# Substitutions in a minibinder against a Clostridium DUF3224 protein

The target is a DUF3224 domain-containing protein from Clostridium.

Target sequence: MTKIYDVVLNAPFGSQQGRITFVINGESLTGAIDGMGFKSKFNNGRIHGNNFEFSGEIKILLAKLKYSAKGILNGNLLSASVDTKYGTFSVTGSLISQS

Starting binder sequence: SEEEERRRAERYYRRKAERLYRRMRRYVHRYVRRQGADLSAEEIEEVIARKRRKLLREIREDGPEPEQKYIAEVLMILDVLHEVKQRVAALLRQ

This is the structural model for those sequences.
């Protein structure tokens, strides 16, 4: 099962738009994050009921930023938090495609 | 054309980055003031200037797409906040 969400990352200085693709196979969650000028894949996610989590690393220019995401897929709505060394940021989104 | 679309993206993200930079500067100065820490406006601007010089070097060397430049600006801003918060915490422990 593949689900695609349009998402918004909420930061103190403004919101950033993106897109997340989830590939769900049982409780295993893989996919990709696309937006903000980069694309990143993850293959270590888990989903149990409506709750999901995954983590990864984004390379931006010469730096790497590790992140950990946890959230809920509730119908067409996505809500999540993303932990980084700079703090925790909220993400909201809506489903645009399912197959 | 591809060149026109790239120039439009560069203008868009440059404007967005300029707005974000101004918001960050206001926020950081306000944050320090609200904390009551003995960190001067000049010291704050020195942190910002150092981080911005680092960013400008990285942009020139890598030649990134407009969106990637914008995200690098966002990270620079977060890095400024991180350093300022660390300095404030250290000063308040004194």
């Amino acid at each position: 099962m593949t689900k695609i969400y349009d998402v918004v990352l909420n930061a103190p200085f403004g919101s950033q738009q993106g897109r997340i693709t989830f590939v769900i196979n049982g409780e295993s969650l893989t996919g990709a994050i696309d937006g903000m000028g980069f694309k990143s894949k993850f293959n270590n996610g888990r989903i149990h009921g409506n709750n999901f989590e995954f983590s990864g690393e984004i390379k931006i220019l010469l730096a790497k930023l590790k992140y950990s995401a946890k959230g809920i897929l509730n119908g067409n709505l996505l809500s999540a938090s993303v932990d980084t060394k700079y703090g925790t940021f909220s993400v909201t989104g809506s489903l645009i495609s399912q197959s | 054309s591809e060149e026109e679309e790239r120039r439009r993206a560069e203008r868009y993200y440059r404007r967005k980055a300029e707005r974000l930079y101004r918001r960050m500067r206001r926020y950081v100065h306000r944050y320090v003031r609200r904390q009551g820490a003995d960190l001067s406006a000049e010291e704050i601007e020195e942190v910002i200037a150092r981080k911005r010089r680092k960013l400008l070097r990285e942009i020139r060397e890598d030649g990134p797409e407009p969106e990637q430049k914008y995200i690098a600006e966002v990270l620079m801003i977060l890095d400024v906040l991180h350093e300022v918060k660390q300095r404030v915490a250290a000063l308040l422990r004194q």

Every structure and binding effect described here is computed, and none is measured.

## Candidate 1: E58K

The modelled interface after E58K is plausibly as stable as before. Glu58, in the binder's second helix, rests against target Leu62, and lysine does the same. Both residues have a hydrocarbon stem that can meet a leucine, which may explain why reversing the charge matters so little. The starting design remains the best so far.

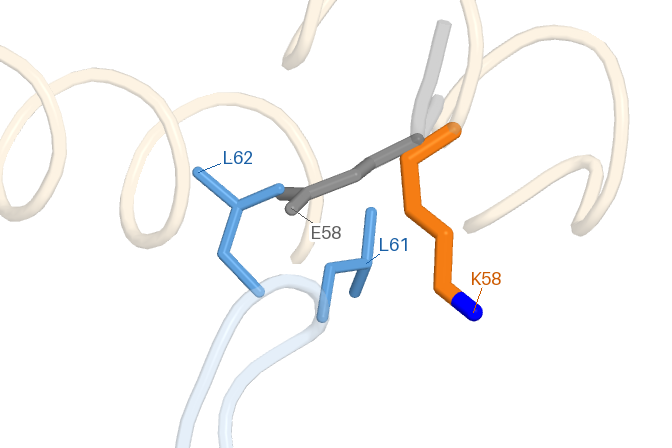
E58K beside target Leu61 and Leu62, with the old side chain in gray, the new one in orange and target residues in blue. Throughout, dashed lines are the polar contacts of just the one model drawn; the discussion ignores those that don't recur across predictions.

## Candidate 2: L81F

In essence, L81F moves predicted binding in neither direction. Leu81, in the binder's third helix, lies against target Phe13, and phenylalanine keeps that contact without adding a partner. An aromatic ring apparently offers no more here than leucine's nonpolar surface, so Leu81 stays.

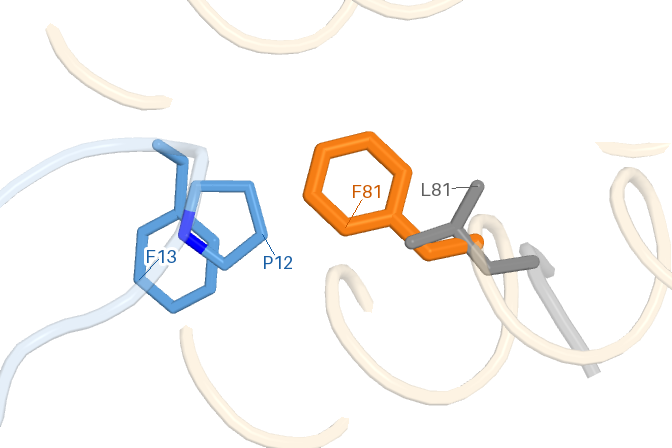
L81F with target Pro12 and Phe13.

## Candidate 3: E67P, I71F and H82D

If E67P, I71F and H82D were made, binding would be expected to stay about the same. All three lie in the binder's third helix. Glu67 sits against target Met36 and Gly37, which proline only grazes. Phe71 takes over isoleucine's contacts with target Met36, Phe38 and Ile60, while Asp82, like histidine, meets target Tyr86. The substitutions may each be harmless or may offset one another, and none is carried forward.

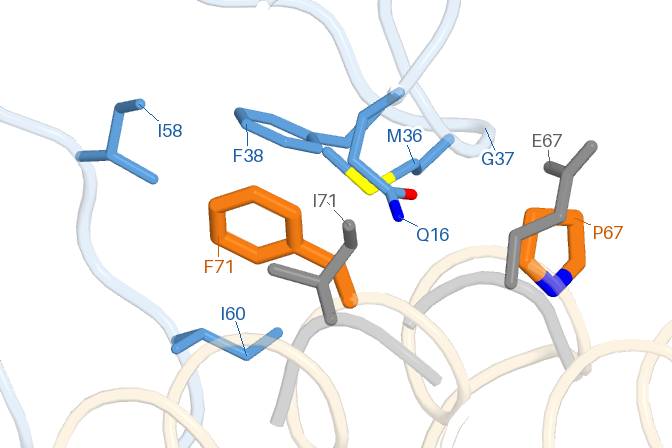
I71F and E67P near target Met36, Gly37, Phe38 and Ile60.

## Candidate 4: I77A

After I77A, the predicted interface is plausibly more stable. Alanine at this third-helix position still touches target Phe13, as isoleucine does. Elsewhere, binder Tyr70 gains contact with target Met36 and binder Leu81 with target Pro12, although binder Asp79 loses its hydrogen bond to target Tyr86. Removing a branched side chain may let the helix settle more comfortably against Phe13, and alanine also favors helical structure. This becomes the best design so far.

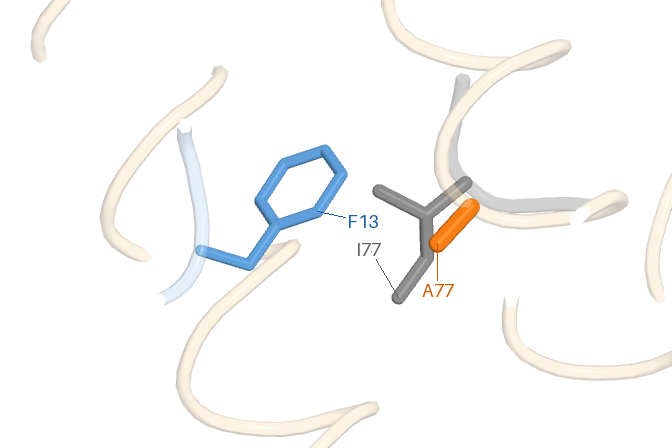
I77A next to target Phe13.

## Candidate 5: I71M

I71M pushes predicted binding upward. Both side chains meet the hydrophobic patch formed by target Met36, Phe38 and Ile60, and binder Glu58 regains contact with target Leu62. Since position 71 keeps the same partners, the benefit probably comes from shape: flexible, unbranched methionine may adapt where isoleucine is too rigid. Met71 joins Ala77 in the best design so far.

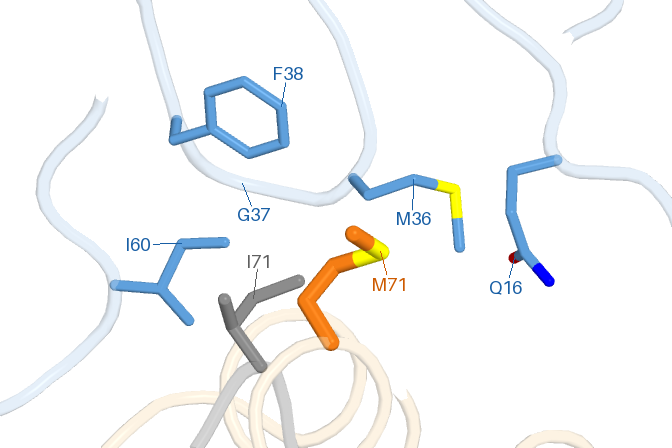
I71M facing target Met36, Phe38 and Ile60.

## Candidate 6: Y27E, E67F and M71V

With Y27E, E67F and M71V, binding is predicted to be severely compromised. Tyr27, in the binder's first helix, covers target Pro12 and Phe13, whereas glutamate reaches only Phe13 and brings a charge to a nonpolar loop. Binder Phe67 keeps target Gly37 but loses Met36. Val71 retains methionine's partners while restoring a branch near the backbone. Binder Gln68 also parts from target Gly37, losing its hydrogen bond to that backbone. Any of these changes could contribute, and all three substitutions are dropped.

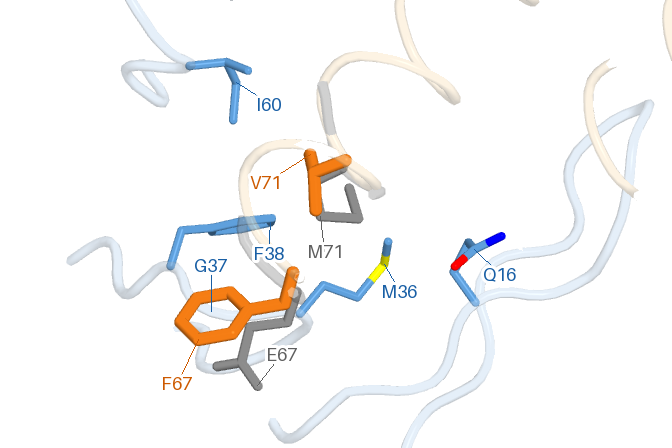
M71V and E67F with target Met36, Gly37, Phe38 and Ile60.

## Candidate 7: K16I, L20D and M24V

The computed interface after K16I, L20D and M24V is plausibly less stable. In the binder's first helix, Lys16 has no lasting partner, and isoleucine merely brushes target Met36. Binder Leu20 leans on target Phe13, but aspartate trades this for a faint contact with target Gln16. Val24 keeps methionine's contact with Phe13.

Binder Tyr27 and Leu81 also lose Phe13, though Val74 gains it, and binder Gln68 loses its hydrogen bond to target Gly37. Disruption of the nonpolar enclosure around Phe13 is a reasonable explanation, but no single substitution can be blamed. None is kept.

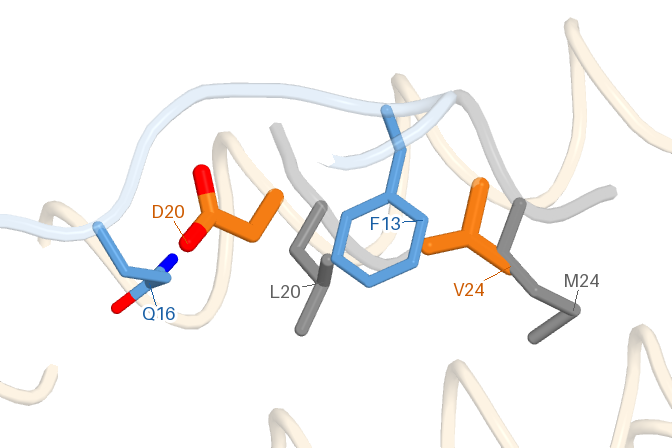
L20D and M24V near target Phe13 and Gln16.

## Candidate 8: D62H

D62H moves computed binding upward. Asp62, in the binder's second helix, makes no sustained contact, while histidine lies against Leu62 in a target loop. Binder Leu75 also gains contact with target Tyr86. A largely neutral ring probably makes a better neighbor for leucine than a small, strongly hydrated carboxylate does. His62 is carried forward with Met71 and Ala77.

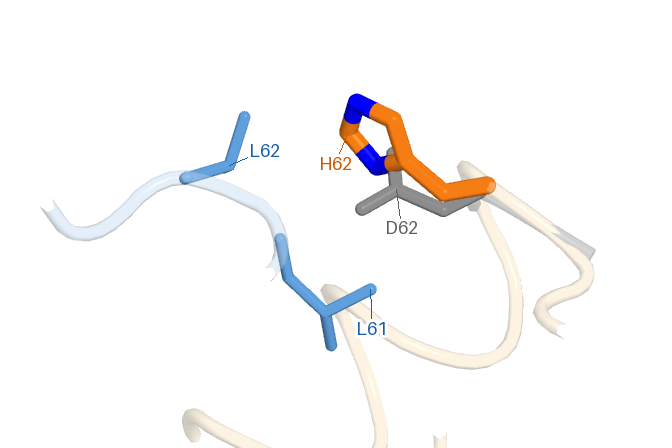
D62H beside target Leu61 and Leu62.

## Candidate 9: M71F

If M71F were made, binding would be expected to weaken. Phenylalanine meets the same target residues as methionine, namely Met36, Phe38 and Ile60, but binder Leu75 loses target Tyr86. The rigid ring may keep the third helix from seating as well. This is compatible with candidate 3, where a design containing Phe71 only matches one containing isoleucine. Met71 stays.

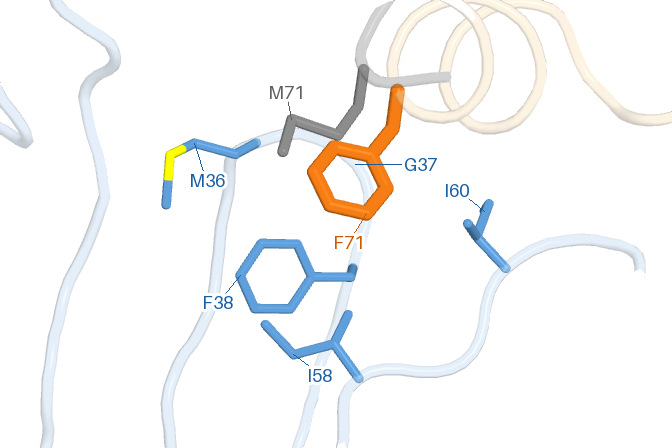
M71F facing target Met36, Phe38, Ile58 and Ile60.

## Candidate 10: I59V, L78E and D79S

Together, I59V, L78E and D79S push predicted binding sharply downward. At binder position 59, in the second helix, either residue only skims target Leu61. In the third helix, Leu78 spans target Pro12, Phe13 and Tyr86; glutamate exchanges Pro12 for target Phe89, leaving a charge among aromatic rings. Binder Ser79 touches Tyr86 without the hydrogen bond that aspartate makes in the best design so far. Binder Gln68 also loses its bond to target Gly37 and its contact with Phe38.

Stripping water from Glu78 is a likely cost, although that substitution is not tested alone. The set is discarded.

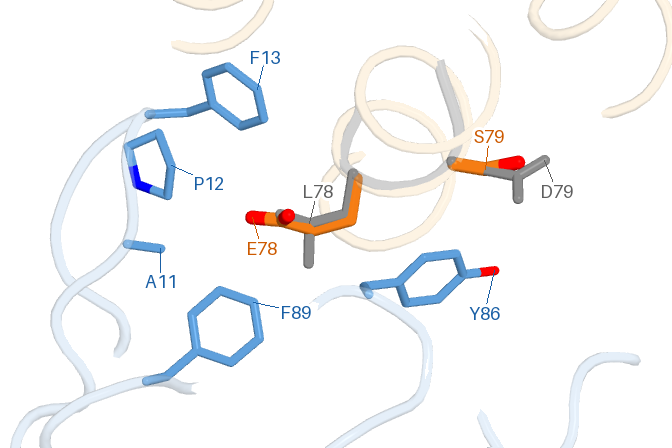
L78E and D79S among target Pro12, Phe13, Tyr86 and Phe89.

## Candidate 11: Y27R, M71G and D79E

The modelled interface after Y27R, M71G and D79E is plausibly more stable. Binder Arg27 preserves tyrosine's contacts with target Pro12 and Phe13 and adds a hydrogen bond to the Pro12 backbone. Glu79, like aspartate, touches and hydrogen-bonds to target Tyr86. Gly71 all but abandons target Met36, Phe38 and Ile60, yet binder Val74 now reaches Met36, and binder Tyr70 rests against target Gln16 and hydrogen-bonds to it.

Removing the side chain at position 71 may let its neighbors approach, or the arginine's bond may outweigh a loss there. The credit cannot be divided, and all three substitutions enter the best design so far.

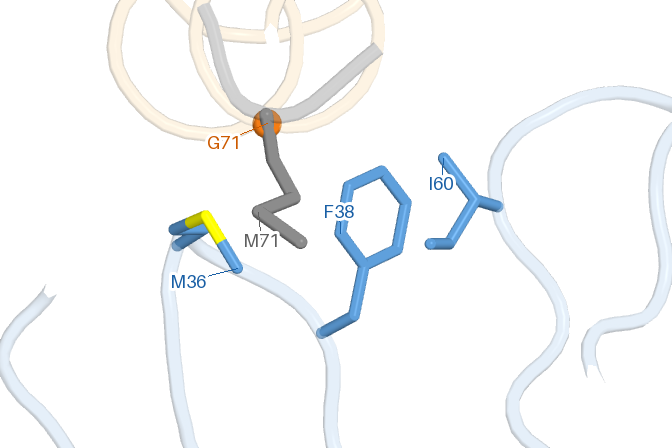
M71G opposite target Met36, Phe38 and Ile60.

## Candidate 12: L55W

L55W leaves predicted binding essentially where it is. Leu55, in the binder's second helix, scarcely reaches target Leu61, and tryptophan finds no stable partner despite its size. Binder Leu81 gains contact with target Pro12, without evident benefit. Position 55 appears peripheral, and leucine is retained.

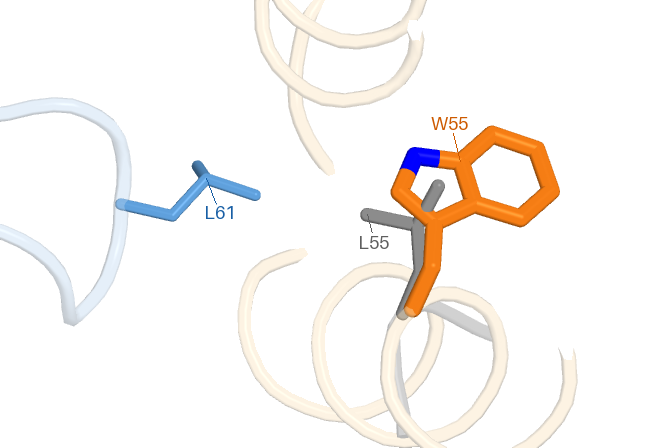
L55W near target Leu61.

## Candidate 13: E58D, P64N and Y70R

Were E58D, P64N and Y70R made, predicted binding would probably suffer. Shortening binder Glu58 to aspartate reduces its contact with target Leu62 to a light touch on Leu61 and Leu62. Pro64, in a binder loop, sits against target Leu61, which asparagine fails to engage. Arg70 gives up tyrosine's hydrogen bond and most of its contact with target Gln16. Each substitution thins the interface, so the cost may be shared. None is adopted.

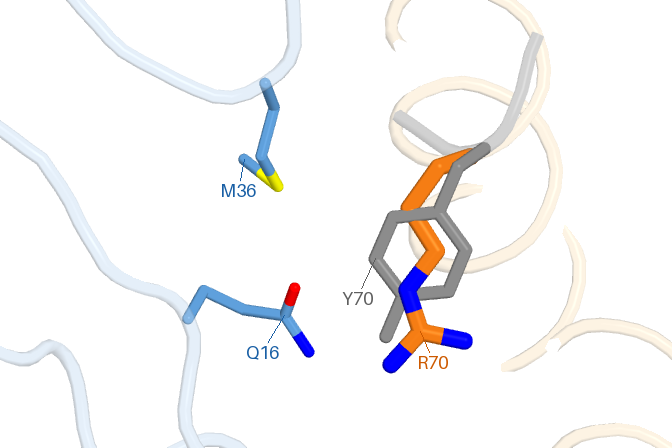
Y70R with target Gln16 and Met36.

## Candidate 14: E79D

After E79D, the computed interface is plausibly just as stable. Both acids touch target Tyr86 and hydrogen-bond to it, so their difference in length seems unimportant. This suggests that the gain in candidate 11 comes from Y27R, M71G or both. Glu79 stays.

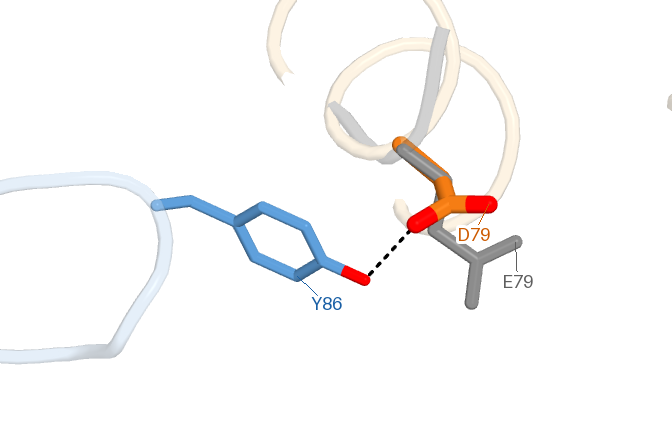
E79D beside target Tyr86.

## Candidate 15: L81M

L81M basically shifts modelled binding neither up nor down. Methionine maintains leucine's contact with target Phe13, while binder Arg27 loses its packing against target Pro12. Taken with L81F, this suggests that position 81 accepts a range of sizeable nonpolar side chains. Leucine remains.

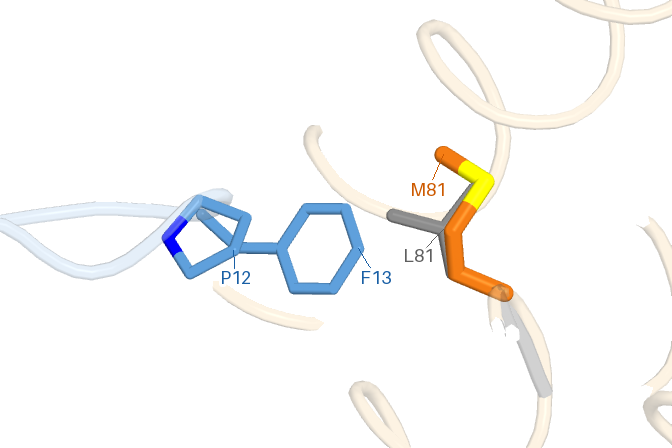
L81M next to target Pro12 and Phe13.

## Candidate 16: M24A, G71F and E79D

If M24A, G71F and E79D were made, binding would be expected to fall steeply. Binder Ala24 still touches target Phe13, with less surface than methionine offers, and Asp79 keeps the bond to target Tyr86. Phe71 restores full contact with target Met36, Phe38 and Ile60. However, binder Arg23 loses Phe13, and binder Tyr70 loses both its packing and its hydrogen bond with target Gln16.

Because E79D alone is neutral, suspicion falls on a thinner enclosure around Phe13, a ring that displaces the third helix, or both. The substitutions are not kept.

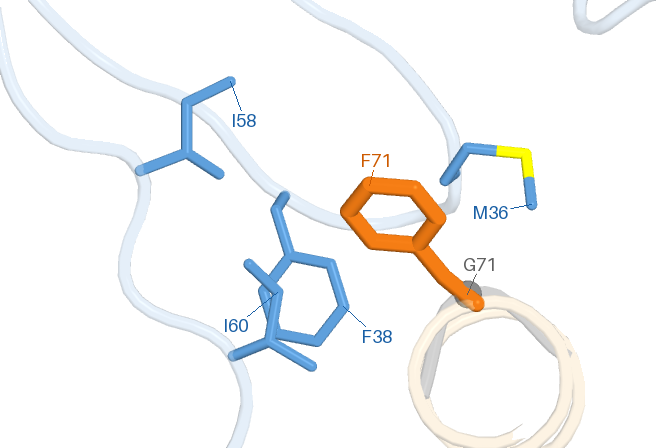
G71F facing target Met36, Phe38, Ile58 and Ile60.

## The final design

Candidate 11 is the best overall. It differs from the start by Y27R, D62H, I71G, I77A and D79E. Its predicted binding is far better than that of the starting design, and its interface is modelled with confidence.

Final binder sequence: SEEEERRRAERYYRRKAERLYRRMRRRVHRYVRRQGADLSAEEIEEVIARKRRKLLREIREHGPEPEQKYGAEVLMALEVLHEVKQRVAALLRQ

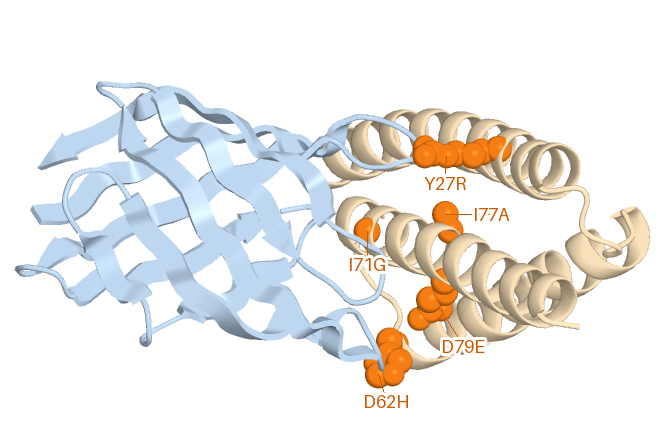
The whole final complex, with the target in pale blue, the binder in pale orange and the side chains that differ from the start as orange spheres.

## What this target wants from a binder

The predictions favor an enclosure of hydrocarbon around target Phe13, supplied by binder Leu20, Met24, Ala77, Leu78 and Leu81. Alanine is preferred to isoleucine at position 77, while position 81 tolerates leucine, methionine or phenylalanine. Binder Arg23 and Arg27 lie against the same target loop and hydrogen-bond to its backbone.

Target Leu61 and Leu62 offer a second nonpolar surface, met by binder Glu58, His62, Pro64 and Ala72. Histidine is favored over aspartate at binder position 62, and position 58 accepts a long side chain of either charge. Along the third helix, the favored design has Glu67 and Gln68 bonding to the backbone of target Gly37, Tyr70 to target Gln16, and an acid at position 79 to target Tyr86. Binder Val74 covers target Met36, while Leu75 and His82 adjoin Tyr86.

At binder position 71, the predictions prefer methionine to isoleucine or phenylalanine, and glycine serves well alongside Arg27, so more contact with the hydrophobic patch is not automatically better. They argue against a bulky ring there. Less certainly, because the evidence comes from combined substitutions, they also disfavor acids at binder positions 20, 27 and 78 and changes that break the hydrogen bonds of Gln68 or Tyr70.